The binder covers a stretch of strands and adjoining loops on a cupin type-2 domain-containing protein from Bradyrhizobium. Aromatic and aliphatic side chains make up much of this surface, with polar groups and exposed backbone among them. The binder is a nanobody, whose binding loops are CDR1, CDR2 and CDR3.

Target sequence: MKWCLGVLIAGVLISAASAQDSPFRKELKRADLSGTNMEVITSINEIKPGDSSALHVHHGEESFYVVSGGTIELPDGKQVPFPTGTTGINRRDVPHGAFKVVGDKPIVYLSTHIVDKGVPLYDTPK

Starting nanobody: QVQLQESGGGLVQPGGSLRLSCAASGFTGGNAVMGWFRQAPGKEREFVAASDLSDGRTNYADSVKGRFTISTDNAKNTVYLQMNSLNSGDTAVYYCAANVLWLNTTEPPEDYHYWGQGTQVTVSS

In silico complex, binder last:
């Protein structure tokens, strides 16, 4: 059963990749990007006050939209607003995402990654 | 940490041109919005122009459209403001600013996290 073996291997990789890349990310949808060796992953992310997002890269583009904003602390200690409606694109292999959530409410953002298949979604900068 | 340094200000005749530079250091990655603001004596700091380094988008205040051009040299981490057809209303201290959170279009000065010290532009009338 070659597709069942592929599902088993993909199931293990999908489970590891989708469940293990960040404790703050919940995967909502995943599909192959037609005509490529890439995939599309849409996720919701929630980072509570006191928690930190680490500096990382993705092997593809990430589009994001802040659904519920808050205040963050940048690596140099500066506290800045991260408002609802903030939108951006993190480019392939460009380091990003280093901040701590502060204040009294979580930051929630929707993200869509368009990334290479078969590699971890989160990687450390070189 | 993040540091911004403007240069290129000076005294210029009406109708003249001037090019401002902003050298940036301490940035992590290419995900910033770089802005130019100006402040005349007794007035609030006002938006002039911005460039979103992630997608190359630019915005200009209506008062400078067609006369001012923002550009970047990513190899030098430098942002420029070319100012043409200057008039007395352009006299101000010009500030470079950075937003490091990828705010798409932002004109309020309170949305910018880091600021340079300013460079004086004086258009004699």
């Amino acid at each position: 059963m070659k597709w069942c073996l592929g599902v088993l291997i993909a199931g293990v990789l999908i489970s590891a990749a989708s469940a293990q890349d960040s404790p703050f990310r919940k995967e909502l949808k995943r599909a192959d990007l037609s005509g490529t060796n890439m995939e599309v992953i849409t996720s919701i992310n929630e980072i509570k006050p006191g928690d930190s997002s680490a500096l990382h890269v993705h092997h593809g583009e990430e589009s994001f939209y802040v659904v519920s904003g808050g205040t963050i602390e940048l690596p140099d200690g500066k506290q800045v607003p991260f408002p609802t409606g903030t939108t951006g694109i993190n480019r392939r292999d460009v380091p990003h995402g280093a901040f701590k959530v502060v204040g009294d409410k979580p930051i929630v953002y929707l993200s869509t990654h368009i990334v290479d298949k078969g590699v971890p979604l989160y990687d450390t900068p070189k | 940490q993040v540091q911004l340094q403007e240069s290129g200000g000076g005294l210029v005749q009406p109708g003249g041109s001037l090019r401002l530079s902003c050298a940036a250091s301490g940035f992590t990655g290419g995900n910033a919005v770089m802005g130019w603001f100006r402040q005349a004596p007794g007035k609030e700091r006002e938006f002039v122009a911005a460039s979103d380094l992630s997608d190359g988008r630019t915005n200009y205040a209506d008062s400078v459209k067609g006369r001012f051009t923002i550009s970047t040299d990513n190899a030098k981490n430098t942002v420029y403001l070319q100012m043409n057809s200057l008039n007395s209303g352009d006299t101000a201290v010009y500030y470079c600013a950075a937003n490091v959170l990828w705010l798409n279009t932002t004109e309020p000065p309170e949305d910018y996290h880091y600021w340079g010290q300013g460079t004086q532009v004086t258009v004699s009338s």

Residues are numbered sequentially along each chain, without an antibody numbering scheme. Every structure and binding effect described here is computed, not measured.

At the start, CDR3 supplies most of the contact. Its Val100 rests on target Leu74, Leu101 on target Ile72 and Phe82, Trp102 on target Phe64, and His113 on target Val80. Its Tyr114 lies against target Leu74 and Lys78 and hydrogen-bonds to target Asp76. From CDR1, Asn31 hydrogen-bonds to target Asn90.

The first design carries Ser54Asp/Leu101Val/Trp102Ser, which is predicted to be beneficial for binding. In CDR2, Ser54 only grazes target Arg91, whereas Asp54 hydrogen-bonds to the backbone of target Ile89 and, through its own backbone, to Arg91. In CDR3, the shorter Val101 keeps target Phe82 but loses Ile72, and Ser102 merely brushes target Phe64. Binder Asn31 also gains a bond to the target's Ile89 backbone. The polar contacts may outweigh the lost packing, though no mutation is tested alone. This becomes the best design so far.

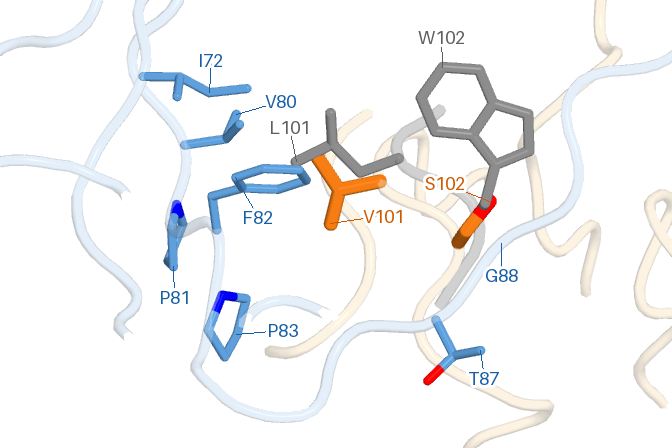
Leu101Val/Trp102Ser near target Ile72, Phe82 and Thr87, with old side chains gray, new ones orange and target residues blue. Throughout, dashed lines are the polar contacts of just the one model drawn; the description keeps to bonds found in a majority of the models.

It would seem from the prediction that Val101Thr/Ser102Gly/Leu103Phe leaves affinity about where it was. Threonine is shaped much like valine and still sits on target Phe82. Gly102 keeps a faint contact with target Thr86 and Thr87, and Phe103 skims Thr86 just as leucine does. With so little changed at the interface, the best design so far stands.

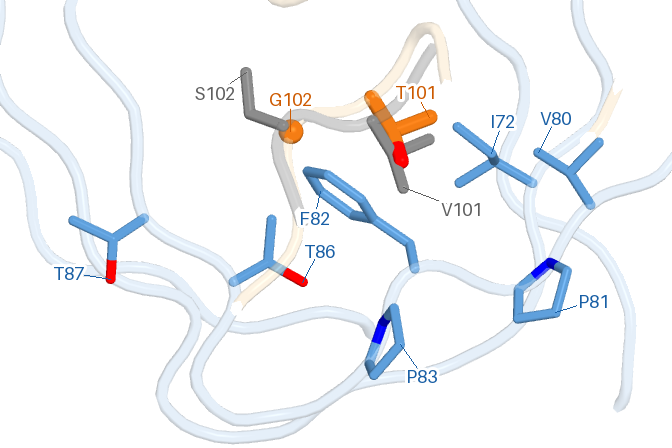
Val101Thr/Ser102Gly beside target Phe82, Thr86 and Thr87.

Asn31Leu/Asp54Asn/Ser102Thr, applied to the same binder, yields a much looser binder in the prediction. Leucine's side chain cannot hydrogen-bond, and position 31 loses its links to target Ile89 and Asn90. Asn54 keeps the backbone bond to target Arg91 but only rests against Ile89. Thr102 settles on target Phe64, which apparently does not repay the lost polar contacts.

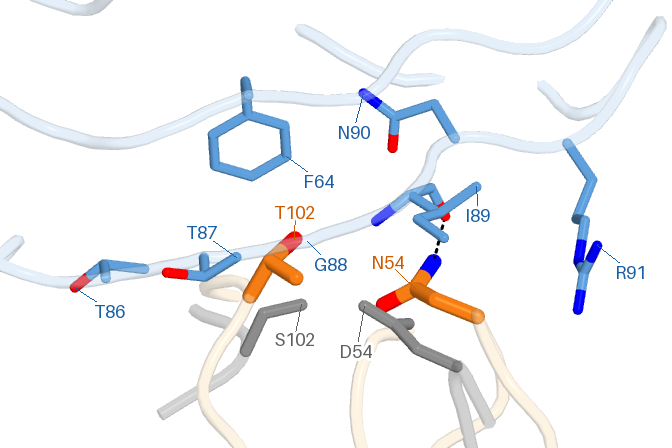
Asp54Asn/Ser102Thr with target Phe64, Ile89 and Arg91.

For binding to the target, Asn31Tyr/Asp54Phe/Ser102His is predicted to be very harmful. Tyr31 now lies on target Leu55 and Pro95, Phe54 lies on target Val94, and His102 makes only glancing contact. The nanobody shifts its position, and the hydrogen bonds from positions 31 and 54 disappear. Those bonds probably help hold it in register, as the new aromatic contacts do not.

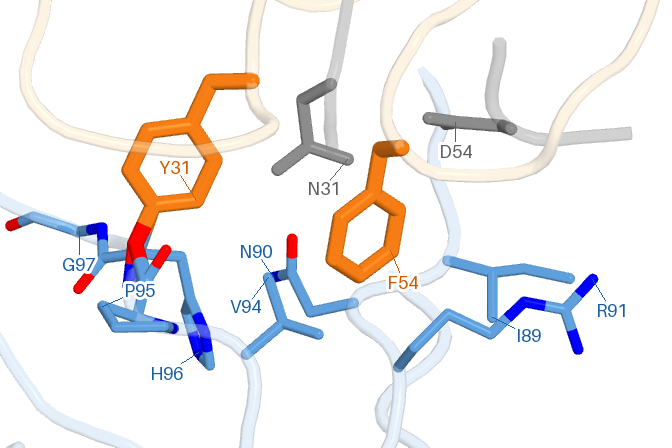
Asn31Tyr/Asp54Phe near target Ile89, Asn90, Arg91, Val94 and Pro95.

Gly30Asp/Ser102Gly appears to leave the computed affinity lower. Gly30, in CDR1, has no stable contact, and aspartate there only brushes target Arg91 and Val94, without forming a salt bridge. Gly102 again skims target Thr86 and Thr87. The more telling change may be indirect: binder Asp54, though unmutated, loses its bonds to target Ile89 and Arg91.

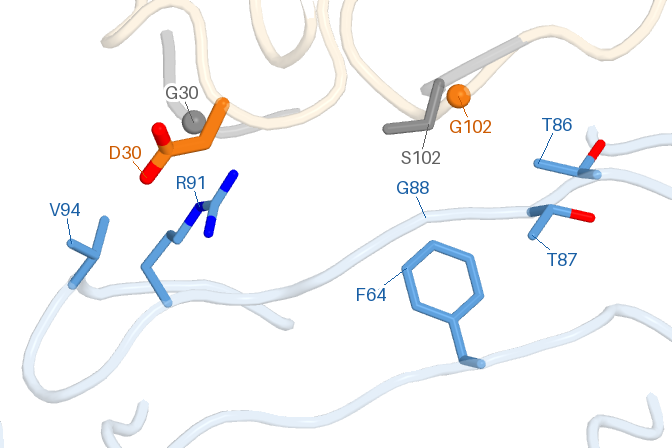
Gly30Asp/Ser102Gly with target Phe64, Thr86, Thr87, Arg91 and Val94.

Applying Asn31Leu/Tyr114Phe gives a binder modelled as far looser. Leu31 again loses the asparagine's hydrogen bonds. Phe114 preserves the ring contact with target Leu74 and Lys78, but without a hydroxyl it cannot bond to target Asp76. Polar links vanish from both CDR1 and CDR3, so the cost cannot be assigned to either.

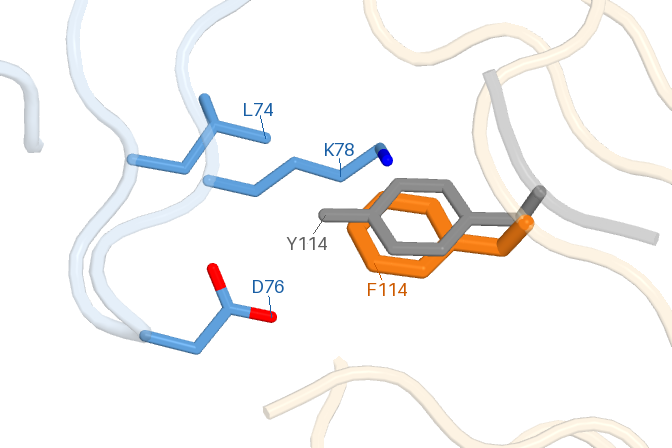
Tyr114Phe beside target Leu74, Asp76 and Lys78.

Asn31Phe/Tyr114Gln is expected to be very harmful to binding. Phe31 finds no lasting partner in place of target Ile89 and Asn90. Glutamine can hydrogen-bond, but Gln114 only grazes target Asp76 and gives up the ring's contact with target Leu74 and Lys78. Polarity alone seems a poor substitute for tyrosine's shape.

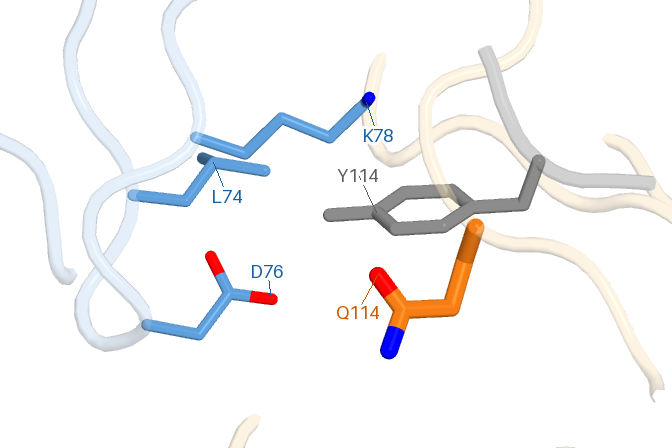
Tyr114Gln beside target Leu74, Asp76 and Lys78.

It would seem that Asn31Val/Val101Leu/Ser102Val leaves predicted affinity much lower. Leu101 regains target Ile72, and Val102 nestles against target Phe64, Thr86, Thr87 and Gly88. Yet Val31 loses touch with the target, and binder Asp54 loses its bond to the target's Ile89 backbone. More packing from CDR3 again fails to offset weaker polar anchoring. The first design remains the best so far.

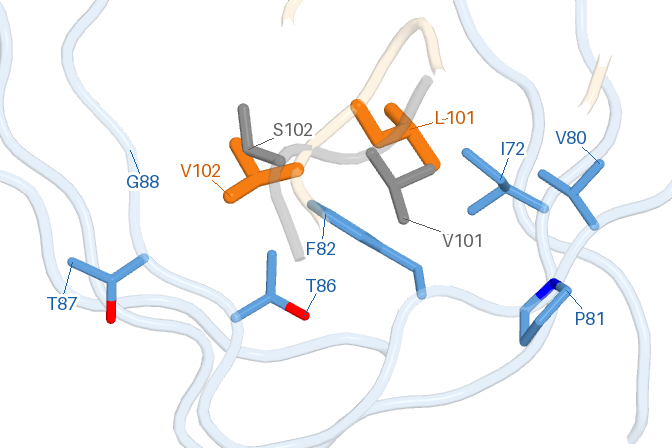
Val101Leu/Ser102Val among target Ile72, Phe82, Thr86, Thr87 and Gly88.

Ala32Arg/Ser102Gly, applied to that design, yields a binder predicted to be tighter. Neither alanine nor arginine at position 32, in CDR1, holds a stable contact here, and Gly102 only skims target Thr86 and Thr87. Binder Val100 regains contact with target Leu74, but it also does so in several poorer designs, so the contacts do not explain the gain. Both mutations are carried forward in the new best design so far, where binder Asn31 no longer engages the target steadily.

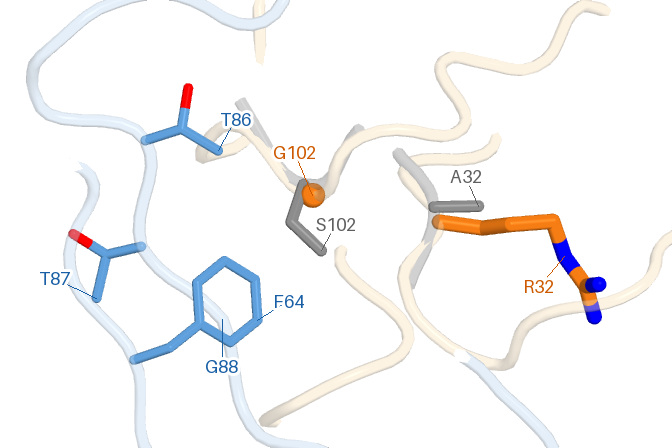
Ala32Arg/Ser102Gly, with target Phe64, Thr86, Thr87 and Gly88 drawn.

For binding, Gly29Asp/Leu103Pro/Tyr114Asn is computed to be very harmful. Position 29, in CDR1, trades a light touch on target Pro95 and His96 for one on target Leu55, and Pro103 stays peripheral. The short Asn114 loses target Leu74 and the bond to Asp76, only grazing Lys78. That is the clearest loss, although proline may also constrain CDR3.

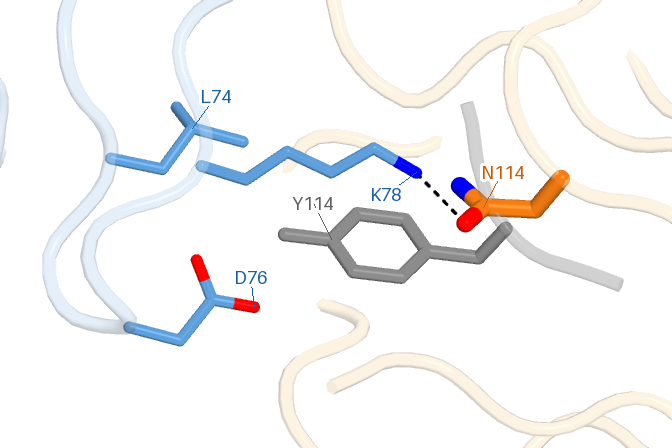
Tyr114Asn beside target Leu74, Asp76 and Lys78.

Asn31Met/Asp55Tyr appears to leave the modelled affinity far lower. Met31, like the asparagine it replaces, has no stable contact. In CDR2, Asp55 lies lightly against target Arg91, whereas Tyr55 rests on target Ile89. Removing a negative charge near an arginine could be costly, but the contacts do not account for so large a drop.

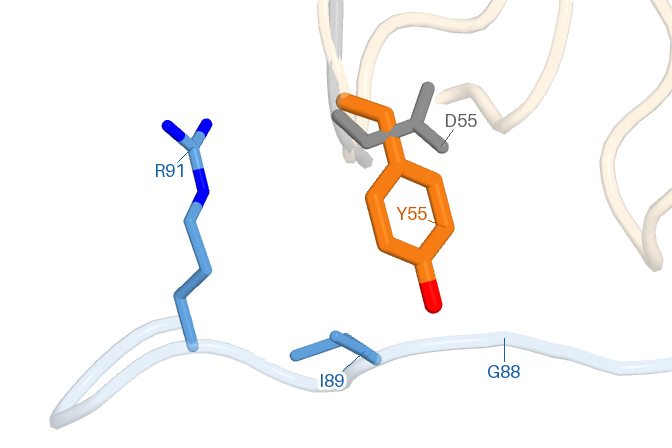
Asp55Tyr near target Gly88, Ile89 and Arg91.

Applying Gly29Lys/Gly102Val yields a much looser binder in the model. Lys29 only brushes target Val94 and Pro95. Val102 presses on target Phe64, Phe82 and Thr86, which glycine at most skims, and binder Val101 reaches target Ile72. The nanobody also shifts, suggesting that the added bulk is accommodated at the expense of the overall fit.

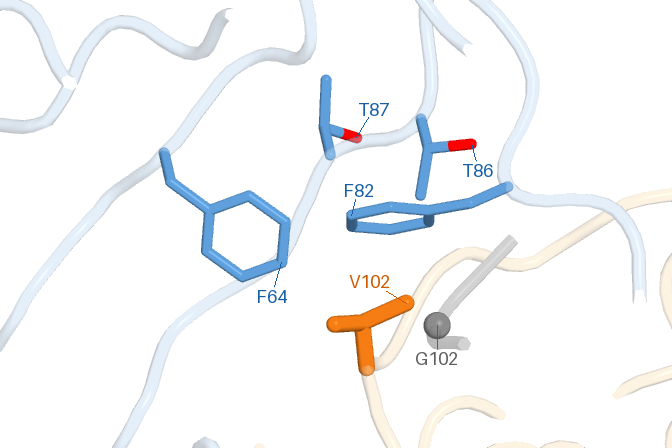
Gly102Val against target Phe64, Phe82, Thr86 and Thr87.

Thr28Ile/Tyr114Phe is predicted to be very harmful to binding. In CDR1, Thr28 rests on target Pro75, a contact isoleucine does not keep. Phe114 again retains target Leu74 and Lys78 but loses Asp76. Binder His113 gains a bond to the target's Pro81 backbone, while binder Asp54 lets go of target Ile89 and binder Val100 of target Leu74. Modest substitutions can thus accompany changes across the interface.

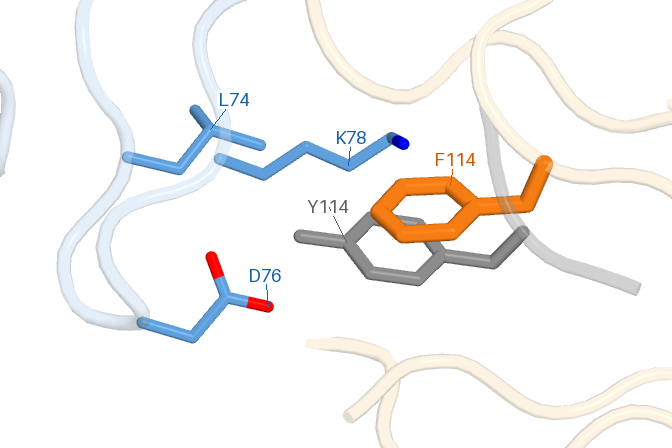
Tyr114Phe with target Leu74, Asp76 and Lys78.

It would seem that Gly30Tyr/Gly102Phe leaves computed affinity lower. Tyr30 loses glycine's faint contact with target Pro95, and Phe102 only skims target Thr86. Neither ring finds a surface to settle on, and replacing the glycines may restrict backbone shapes that suit these loops.

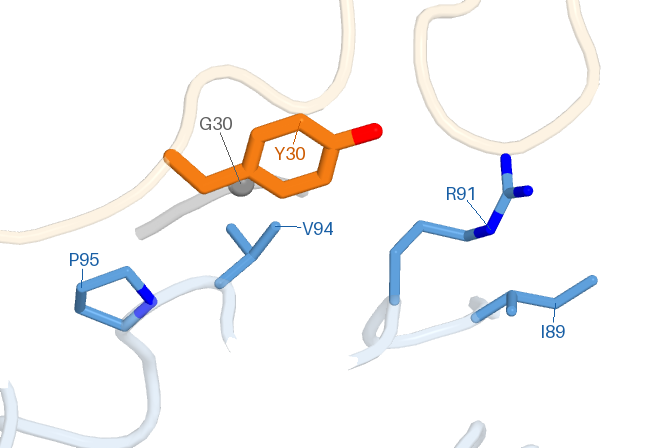
Gly30Tyr near target Ile89, Arg91, Val94 and Pro95.

Gly29Phe/His113Asp yields a binder predicted to be roughly equivalent to the best design so far. Where glycine only grazes target Pro95 and His96, Phe29 reaches target Ile72, Leu74, Phe82 and Phe99, and its backbone hydrogen-bonds to that of target Gly97. Asp113 keeps histidine's contact with target Val80 and its backbone bond to target Lys78. The contacts do not explain why the extra packing brings no gain, and neither mutation is kept.

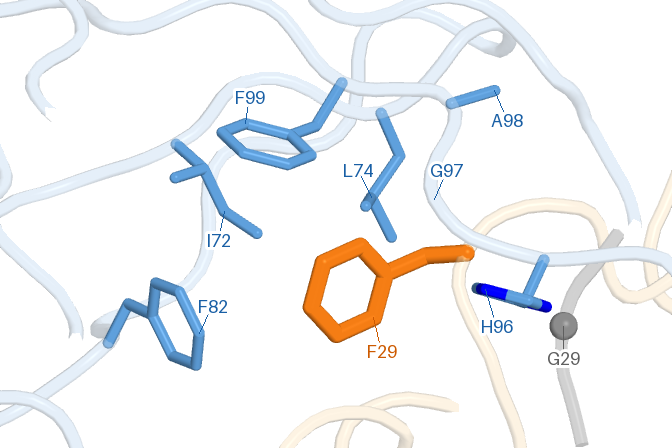
Gly29Phe among target Ile72, Leu74, Phe82, Gly97 and Phe99.

For binding to the target, Gly29Phe/Asn31Phe is predicted to be beneficial. Phe29 this time lies on target Leu74, Gly97 and Ala98, a largely nonpolar surface suited to a ring. Phe31 has no stable contact, but neither does Asn31 in this background, so the swap sacrifices no steady bond to the target. The new packing is a plausible source of the gain, though it is not isolated. Both mutations are kept.

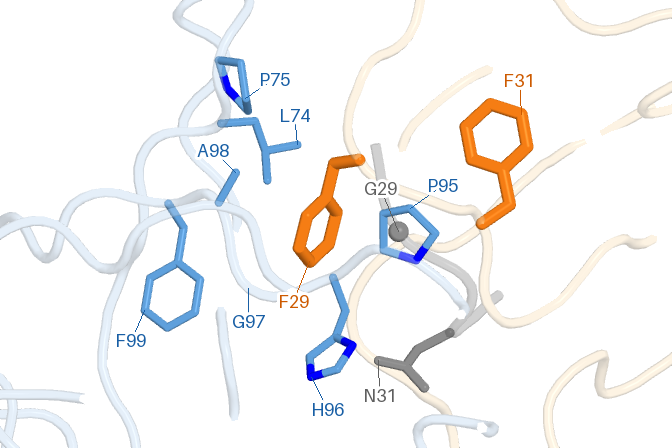
Gly29Phe/Asn31Phe near target Leu74, Pro95, Gly97 and Ala98.

This design is the overall best, with a confidently modelled interface and predicted binding far better than the start's. It carries Gly29Phe/Asn31Phe/Ala32Arg/Ser54Asp/Leu101Val/Trp102Gly. In this complex, binder Arg32 lies on target Phe64 and hydrogen-bonds to target Asn90, the original partner of Asn31.

Final nanobody: QVQLQESGGGLVQPGGSLRLSCAASGFTFGFRVMGWFRQAPGKEREFVAASDLDDGRTNYADSVKGRFTISTDNAKNTVYLQMNSLNSGDTAVYYCAANVVGLNTTEPPEDYHYWGQGTQVTVSS

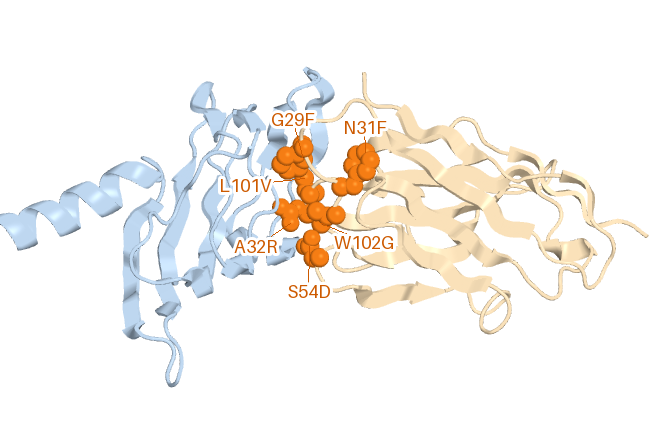
The whole final complex, with the target pale blue, the binder pale orange and side chains that differ from the start as orange spheres.

For this target, the predictions favor nonpolar packing held in place by hydrogen bonds. Binder Phe29 and Val100 cover target Leu74, and a compact side chain such as Val101 meets target Phe82. Tyrosine is preferred at binder position 114, with its ring on target Leu74 and Lys78 and its hydroxyl toward Asp76; every design replacing it fares far worse, though always alongside other mutations. Binder His113 adds packing on target Val80 and a backbone bond to Lys78.

On the polar side, the predictions favor binder Asp54 at target Ile89 and Arg91, binder Asn104 bonding to the target's Gly85 backbone, and a CDR1 partner for target Asn90, whether Asn31 or Arg32. They lean toward glycine or serine at binder position 102 and glycine at position 30. The things to avoid are bulk at those positions, replacing Asn31 while it still anchors CDR1, and trading hydrogen bonds for extra hydrophobic contact.